Client: The target is the molybdopterin synthase sulfur carrier subunit: MTTDNTIVVKFFARLREELDTATLEIEAEPGLTAGRLLQDLAAKGGNWAQLDGAQPVMIAVNQVMTKPEKELQAGDEVAFFPPVTGG

The starting antibody Fv is: VH: QVQLVQSGAEVKKPGSSVKVSCKASGYTETNPKISWVRQAPGQGLEYLGIIIPDLIVYNYNEKFKGRVTITADKSTSTAYMELSSLRSEDTAVYYCARSRLETHWNDNGEVVWGQGTMVTVSS VL: DVVMTQSPLSLPVTLGQPASISCRSSQSVQGIYGLNYLYWFQQRPGQSPRRLIYKASNRSSGVPDRFSGSGSGTDFTLKISRVEAEDVGVYYCMQTLDLPTTFGQGTKLEIK

Predicted structure:
Amino acid sequence: MTTDNTIVVKFFARLREELDTATLEIEAEPGLTAGRLLQDLAAKGGNWAQLDGAQPVMIAVNQVMTKPEKELQAGDEVAFFPPVTGG
Amino acid sequence: QVQLVQSGAEVKKPGSSVKVSCKASGYTETNPKISWVRQAPGQGLEYLGIIIPDLIVYNYNEKFKGRVTITADKSTSTAYMELSSLRSEDTAVYYCARSRLETHWNDNGEVVWGQGTMVTVSS
Amino acid sequence: DVVMTQSPLSLPVTLGQPASISCRSSQSVQGIYGLNYLYWFQQRPGQSPRRLIYKASNRSSGVPDRFSGSGSGTDFTLKISRVEAEDVGVYYCMQTLDLPTTFGQGTKLEIK
């Protein structure tokens, strides 16, 4: 179960439902950012295309909210979720 | 309708800590976000931080990151904010507010505020 | 941090007259599809804040239709078409597009 070079990606709320995906694993690579990861996932097409700027996607890395420029490393847990309802 | 009830007023000495609770009652929505905001006497609103318990996600205002800890207990529907190393300028009313993650583009999710907790820091 | 600047900071108004509050952000709070992550809150004397307007122009449930919000990008306005006695309080704008969440300084509305 230990994965030396993987990043765990989780989707919540509307994103989880629309992508029909709660969790996936990806291979870490040097210089990968959360924003680049969103673009890579959007290339899957269909409902995934919304991840490339169709609407805001909130990002957390290792439980801390962050911005698309955050560089990802092996062992990171990345969460993508929709915006909060105004508070 | 959701209501937020906060713990009672506190008087603290400089250098100590305070922990304010915020209990939700009534219907609770999925994926709640609990935020904490304070208001010094005669001053405006200041953001402390948030927790999204279902995602185990946090954000803290950098001004307070070293002194603020926000937690939640889902079994009691209660969120907590702890502020350490208290100073006199931390005297304020502390509010919790509850909202949630959007479920669609035009989501009009409700935002509910607690009644506030007065924390006074004096020698 | 995104700085939110309100004007005026003090707003005395005669009952029944309109009131207008401006909020300017130091950088755009508009997302790429035109949604403005700008909110207006009302705090009556001795009470907790309550949300009046979400996403710049949408009235929250239970808010009278005399309240309206407008604006886009960096410039936003809250209007009250006819001020009533219950409208006394402090009004805050808030942005949530860029972390940390930030508030304007507040505008104190008073009846003169």
């Amino acid at each position: 179960m230990t994965t030396d070079n993987t990043i765990v990606v989780k989707f919540f709320a509307r994103l989880r439902e629309e992508l029909d995906t709660a969790t996936l694993e990806i291979e870490a690579e040097p210089g990968l950012t959360a924003g680049r990861l969103l673009q890579d996932l959007a290339a899957k097409g269909g409902n995934w295309a919304q991840l490339d700027g169709a609407q805001p996607v909130m990002i957390a890395v290792n439980q801390v909210m962050t911005k698309p420029e955050k560089e990802l490393q092996a062992g990171d847990e990345v969460a993508f979720f929709p915006p909060v309802t105004g508070g | 309708q959701v209501q937020l009830v906060q713990s009672g007023a506190e008087v603290k000495k400089p250098g100590s800590s305070v922990k304010v609770s915020c209990k939700a009652s009534g219907y609770t929505e999925t994926n709640p976000k609990i935020s904490w905001v304070r208001q010094a006497p005669g001053q405006g609103l200041e953001y402390l931080g948030i927790i999204i318990p279902d995602l185990i996600v946090y954000n803290y205002n950098e001004k307070f990151k070293g002194r603020v800890t926000i937690t939640a207990d889902k079994s009691t529907s209660t969120a907590y904010m702890e502020l350490s190393s208290l100073r006199s300028e931390d005297t304020a009313v502390y509010y919790c507010a509850r909202s949630r993650l959007e479920t669609h583009w035009n989501d009009n999710g409700e935002v509910v505020w607690g009644q506030g907790t007065m924390v006074t820091v004096s020698s | 941090d995104v700085v939110m600047t309100q004007s005026p900071l003090s707003l005395p108004v005669t009952l029944g007259q309109p009131a207008s509050i401006s909020c300017r952000s130091s950088q755009s709070v508009q997302g790429i599809y035109g949604l403005n992550y700008l909110y207006w809150f009302q705090q009556r004397p001795g009470q907790s804040p309550r949300r009046l307007i979400y996403k710049a122009s949408n009235r929250s449930s239970g808010v009278p239709d005399r309240f309206s919000g407008s604006g886009s990008g960096t410039d936003f306005t809250l209007k009250i078409s006819r001020v009533e006695a219950e409208d006394v309080g402090v009004y805050y704008c808030m942005q949530t597009l860029d972390l940390p969440t930030t508030f304007g300084q507040g505008t104190k509305l008073e009846i003169k």

Consultant: All the structures and changes in binding discussed here are a computational model's predictions, not experimental observations.

Client: Numbering sequentially along the heavy chain (HC) and light chain (LC), the first variant is HC p.Glu102Asp/p.Gly109Lys, both in CDR-H3. How does it fare?

Consultant: Computed binding goes down, so the starting design remains our reference, the best so far. There, HC Glu102 makes a backbone-to-backbone hydrogen bond with target Pro83 and rests against that proline and target Thr85, which HC Gly109 just grazes. The variant cannot be placed reliably on the target. A shorter acid might lose contact, or lysine might crowd the loop, but the effects cannot be separated.

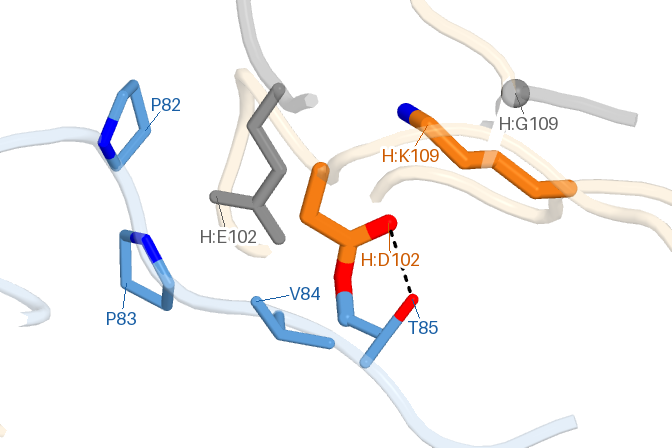
HC p.Glu102Asp/p.Gly109Lys beside target Pro82 to Thr85, with old side chains in gray, new ones in orange and target residues in blue. In every panel, a dashed line is a polar contact in that particular model; the text counts only contacts that most of the models share.

Client: What about HC p.Val57Leu/LC p.Tyr33Leu?

Consultant: This is expected to be a weaker binder, and neither swap is kept. In the reference, HC Val57 in CDR-H2 sits against target Ala60 and Met65, while LC Tyr33 in CDR-L1 covers target Gly53, Ala54 and Gln55. The variant has no dependable bound structure. Leucine is bulkier than valine and lacks tyrosine's flat ring, so either patch could fit less well.

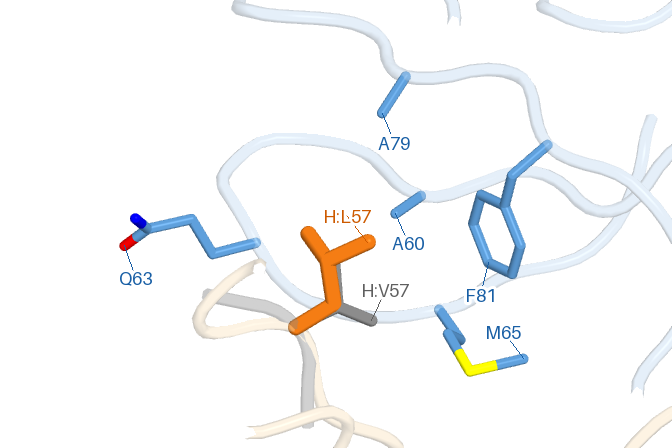
HC p.Val57Leu with target Ala60, Gln63, Met65, Ala79 and Phe81.

Client: And HC p.Trp105Ser on its own?

Consultant: Computed binding falls, leaving the reference unchanged. HC Trp105 in CDR-H3 lies against target Ala54 and Gln55, and with serine the binding arrangement becomes uncertain. A small polar side chain plausibly gives up nonpolar contact that this design relies on at that loop.

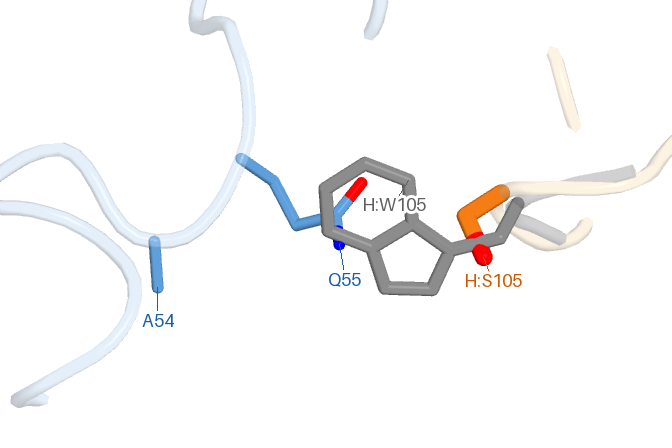
HC p.Trp105Ser next to target Ala54 and Gln55.

Client: What does LC p.Gly31Tyr do?

Consultant: Computed binding goes up sharply, and this variant becomes the reference. Glycine at this CDR-L1 position has no consistent contact, whereas tyrosine lies across target Ala54, Gln55 and Pro56. The ring probably supplies a broad surface for that loop to rest on. Elsewhere, HC Tyr58 gains contact with target Gln63 and Val64, and HC Ser99 with target Thr85, although HC Leu101 lets go of target Pro82.

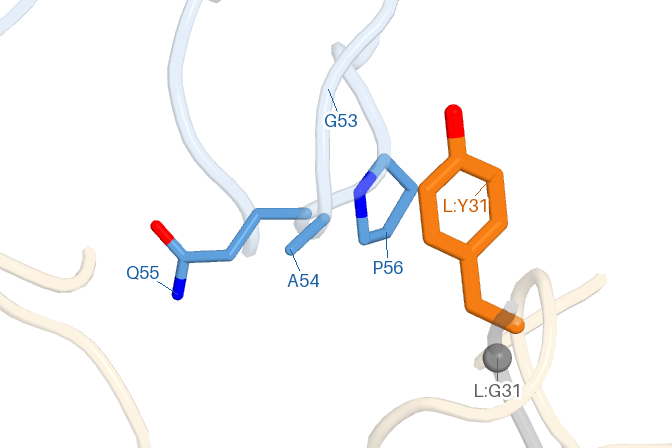
LC p.Gly31Tyr beside target Gly53, Ala54, Gln55 and Pro56.

Client: From there, how does HC p.Glu102Leu/LC p.Tyr31Asn compare?

Consultant: It is expected to be a much weaker binder, so the reference stands. LC Tyr31 gives up the ring that covers target Ala54 to Pro56, and HC Glu102, which runs along target Pro83 to Thr85, becomes branched and nonpolar. No trustworthy placement emerges. Disturbing both patches together may explain the size of the drop.

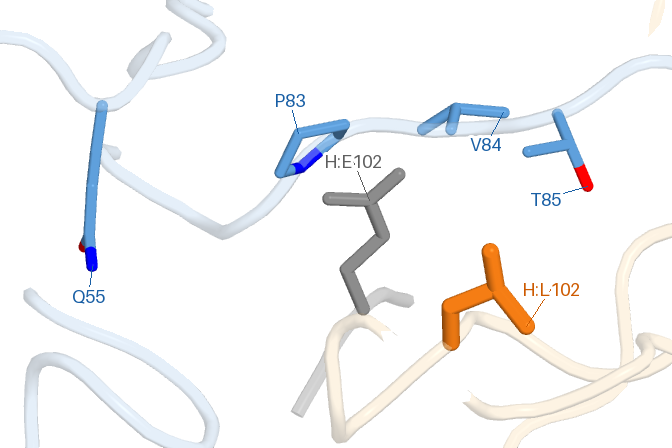
HC p.Glu102Leu with target Gln55, Pro83, Val84 and Thr85.

Client: What happens with HC p.Gly109Leu/LC p.Leu97Phe?

Consultant: Computed binding goes down steeply, and both swaps are dropped. HC Leu109 only grazes target Thr85, as glycine does, and LC position 97 in CDR-L3 has no stable contact with either side chain. LC Ile32 gains contact with target Gly53, but HC Arg100 and Glu102 lose their packing against target Thr85. The added bulk may disturb how CDR-H3 holds the target's C-terminal tail.

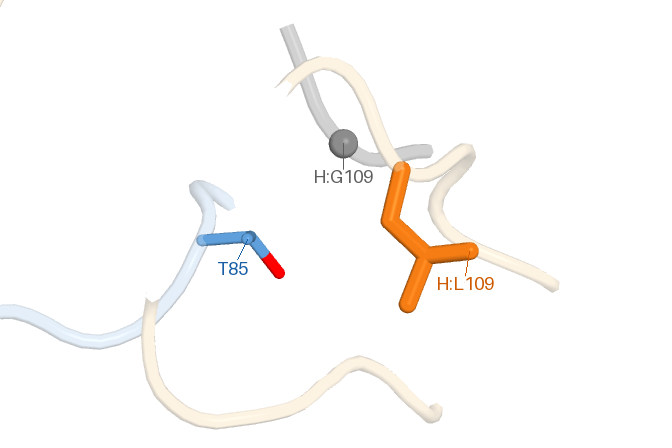
HC p.Gly109Leu near target Thr85.

Client: How about HC p.Ile56Tyr/p.Asn106Gln?

Consultant: A weaker binder is expected, so the reference holds. In CDR-H2, HC Tyr56 leans on target Gln63, which isoleucine hardly reaches. In CDR-H3, HC position 106 stays at the fringe of target Gln55, and HC Val111 loses contact with target Gly87. These changes do not clearly explain the decline, but they show that a new contact need not improve a design.

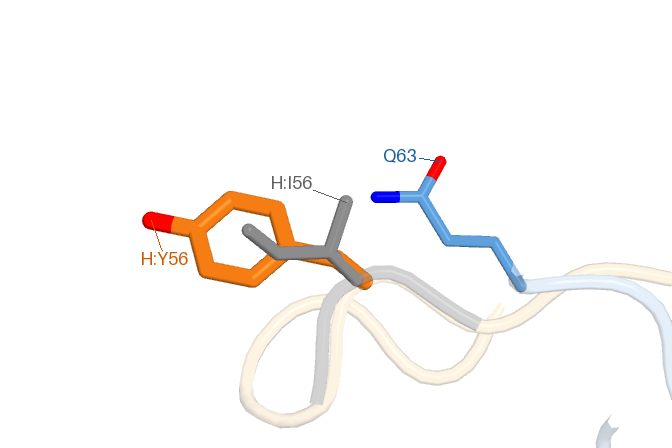
HC p.Ile56Tyr beside target Gln63.

Client: What is the prediction for HC p.Trp105Pro/LC p.Tyr31Phe?

Consultant: Computed binding is about the same, and the reference is retained. HC Pro105 meets target Gln55 as tryptophan does, and LC Phe31 covers target Ala54 to Pro56 as tyrosine does. Some HC contacts with target Val64, Val84 and Thr85 lapse. Unless the swaps offset each other, the ring at LC 31 matters more than its hydroxyl, and HC 105 needs no large aromatic in this background.

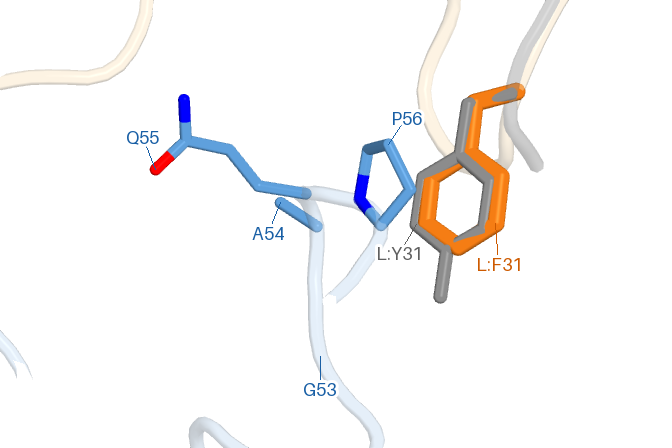
LC p.Tyr31Phe alongside target Gly53 to Pro56.

Client: And HC p.Leu55Trp/LC p.Asp98Gln?

Consultant: This variant is expected to be a far weaker binder and is set aside. HC Leu55 in CDR-H2 nestles against Phe12 and Phe81 on the target's strands. Tryptophan keeps those contacts and reaches target Val84, while the CDR-L3 swap removes the salt bridge from LC Asp98 to target Lys67. The antibody shifts, HC Lys33 and Ser35 lose their hydrogen bonds to the backbone of target Gly87, and HC Tyr58 leaves target Val64. Extra bulk, lost charge pairing or both could be responsible.

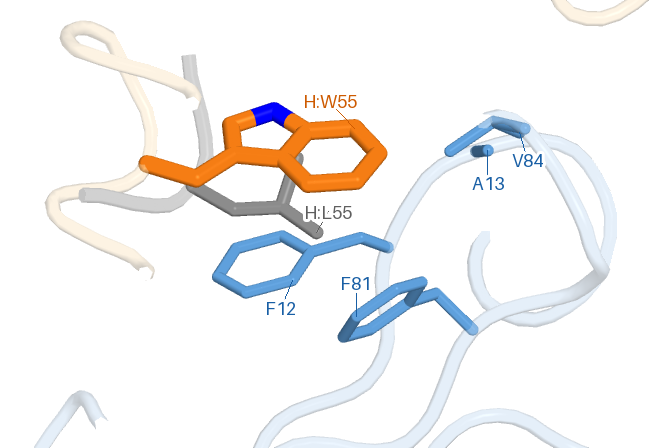
HC p.Leu55Trp with target Phe12, Ala13, Phe81 and Val84.

Client: Where does HC p.Trp105Pro/LC p.Thr101Phe land?

Consultant: It is expected to be a stronger binder, and both swaps enter the reference. HC Pro105 preserves the contact with target Gln55. In CDR-L3, LC Phe101 reaches target Val84, where threonine has no lasting contact. HC Val57 also meets target Gln63, and hydrogen bonds appear from HC Asn59 to the backbone of target Met65 and from HC Ser99 to target Thr85. Covering valine with a nonpolar ring is a plausible benefit, though neither swap is assessed alone.

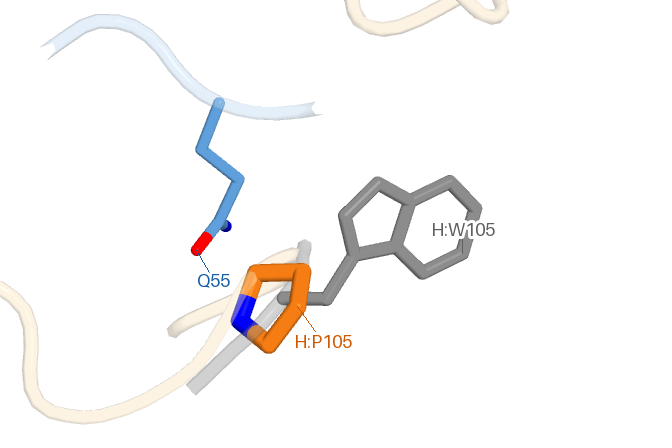
HC p.Trp105Pro next to target Gln55.

Client: What does LC p.Tyr31Asn do by itself?

Consultant: Computed binding goes down, so tyrosine stays. Where the ring spans target Ala54 to Pro56, asparagine only brushes the proline. LC Tyr33 picks up contacts with that loop, including a hydrogen bond to the backbone of target Gly53, but HC Pro105 loses target Gln55 and HC Glu102 loses target Val84. The neighboring tyrosine apparently cannot make up for the missing ring.

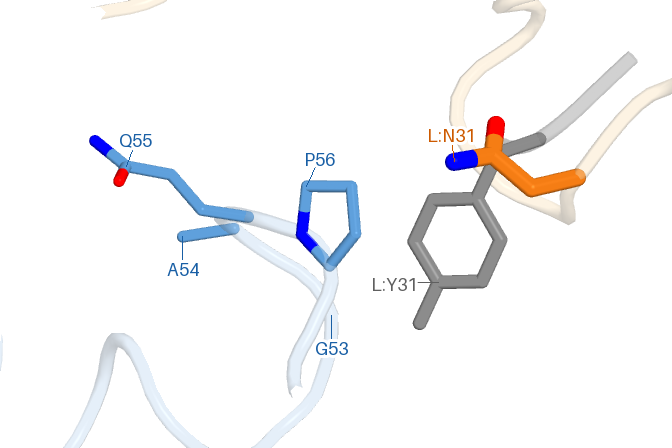
LC p.Tyr31Asn with target Gly53, Ala54, Gln55 and Pro56.

Client: How does HC p.Ile56Gly/LC p.Ile32Lys come out?

Consultant: Computed binding goes up, making this the reference. LC Ile32 in CDR-L1 scarcely reaches target Ala54, but lysine forms a salt bridge with Asp52, in a target helix, and a hydrogen bond to its backbone. Meanwhile, HC Gly56 gives up most of isoleucine's contact with target Gln63. The charge pair is an appealing explanation, although glycine might also ease the turn of CDR-H2, and the credit cannot be divided.

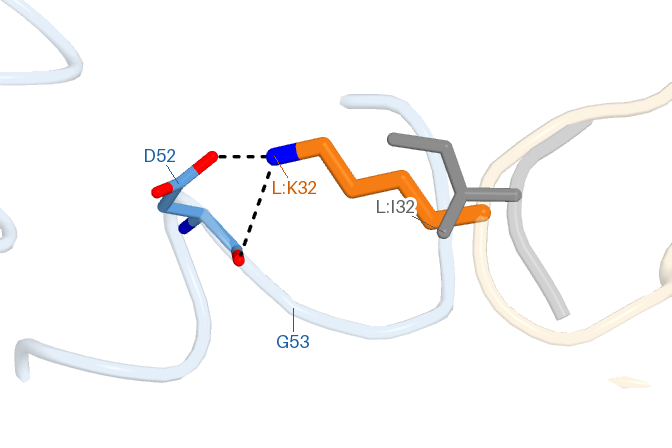
LC p.Ile32Lys beside target Asp52 and Gly53.

Client: What about HC p.Thr103Asp?

Consultant: Computed binding is essentially unchanged, and threonine is kept. Either residue at this CDR-H3 position only skims target Arg14, and no salt bridge forms despite the opposite charges. LC Lys32 gains a hydrogen bond to the backbone of target Gly53, while LC Tyr33 loses contact with target Gly53 and Ala54. A complementary charge seems to offer little without the geometry to pair it.

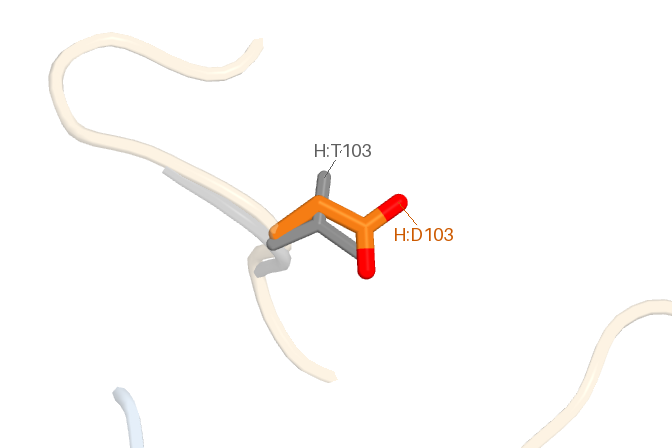
HC p.Thr103Asp, with no target residue close enough to be drawn.

Client: And HC p.Asn59Gln/p.Pro105Ala?

Consultant: Computed binding stays roughly level, so the reference does not change. HC Gln59 in CDR-H2 still lies against target Met65 but lacks asparagine's hydrogen bond to its backbone. HC Ala105 touches target Gln55 as proline does. Barring compensation between the swaps, neither that bond nor the proline ring appears essential.

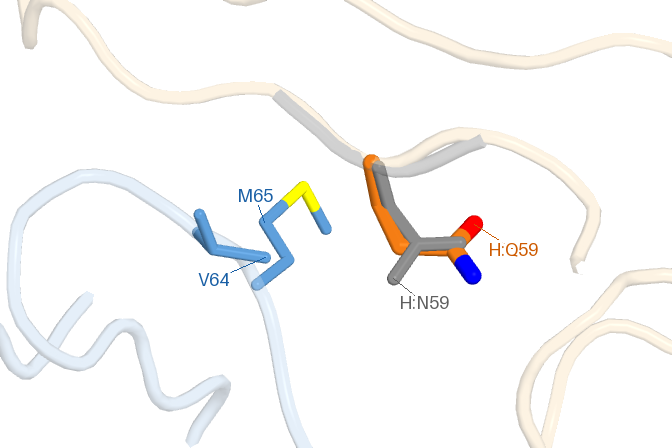
HC p.Asn59Gln near target Val64 and Met65.

Client: What comes of HC p.Ser35His/p.Thr103Asp?

Consultant: A much weaker binder is expected, and the pair is not carried forward. HC Ser35 in CDR-H1 hydrogen-bonds to the backbone of Gly87, the target's last residue. Histidine loses that bond and only grazes target Val84 and Thr85. HC Lys33 also loses its bond to target Gly87, and HC Glu102 and Asp107 lose contacts along the tail. New hydrogen bonds from the HC Asp103 backbone to target Arg14 and from LC Lys32 to target Gly53 do not compensate. Since HC p.Thr103Asp alone is neutral, histidine is the likely cause, perhaps by crowding the tail.

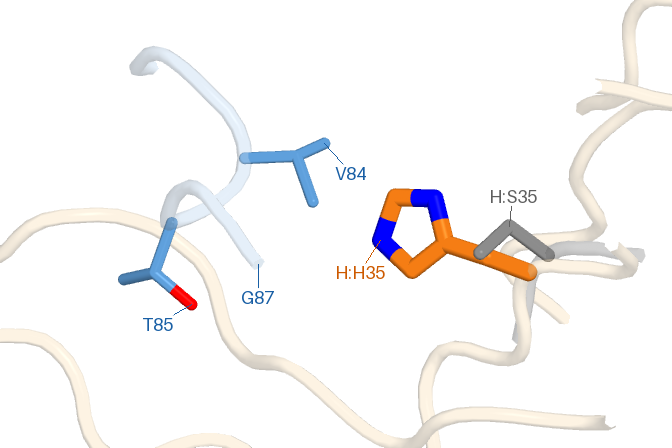
HC p.Ser35His with target Val84, Thr85 and Gly87.

Client: Which design ranks highest overall?

Consultant: The one carrying HC p.Ile56Gly/p.Trp105Pro and LC p.Gly31Tyr/p.Ile32Lys/p.Thr101Phe. It is expected to be a far stronger binder than the start, and its interface is predicted with confidence.

Its sequence is: VH: QVQLVQSGAEVKKPGSSVKVSCKASGYTETNPKISWVRQAPGQGLEYLGIIIPDLGVYNYNEKFKGRVTITADKSTSTAYMELSSLRSEDTAVYYCARSRLETHPNDNGEVVWGQGTMVTVSS VL: DVVMTQSPLSLPVTLGQPASISCRSSQSVQYKYGLNYLYWFQQRPGQSPRRLIYKASNRSSGVPDRFSGSGSGTDFTLKISRVEAEDVGVYYCMQTLDLPFTFGQGTKLEIK

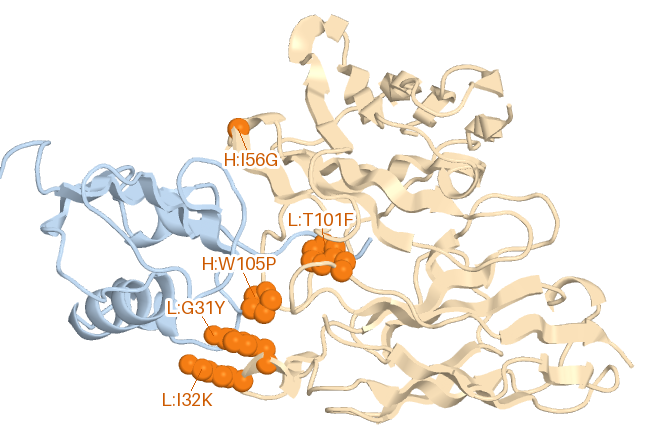
The whole final complex, with the target in pale blue, the binder in pale orange and side chains that differ from the start as orange spheres.

Client: What does this target want from a binder?

Consultant: The predictions favor a close hold on the target's tail, from Pro83 to Gly87. HC Lys33 and a small, polar HC Ser35 hydrogen-bond to its end, HC Arg100 and Glu102 pair with its backbone, and the nonpolar LC Phe101 meets target Val84.

Along target Asp52 to Pro56, they favor an aromatic ring at LC 31, the best-supported single choice, with a positive side chain at LC 32 as a probable help. With that ring present, proline or alanine appears sufficient at HC 105.

At target Phe12, Phe81 and Met65, the favored design keeps moderately sized hydrophobic residues, HC Ile50, Ile52, Leu55 and Val57. Beside them, HC Tyr58 pairs with the target's backbone and the acidic LC Asp98 pairs with target Lys67.

The predictions argue against asparagine at LC 31 and, in the starting background, serine at HC 105. They also disfavor added bulk at HC 35. Larger residues at HC 55, 56, 57 or 109 or LC 97, and replacements of HC Glu102, LC Tyr33 or LC Asp98, call for caution too, although that evidence comes only from paired swaps.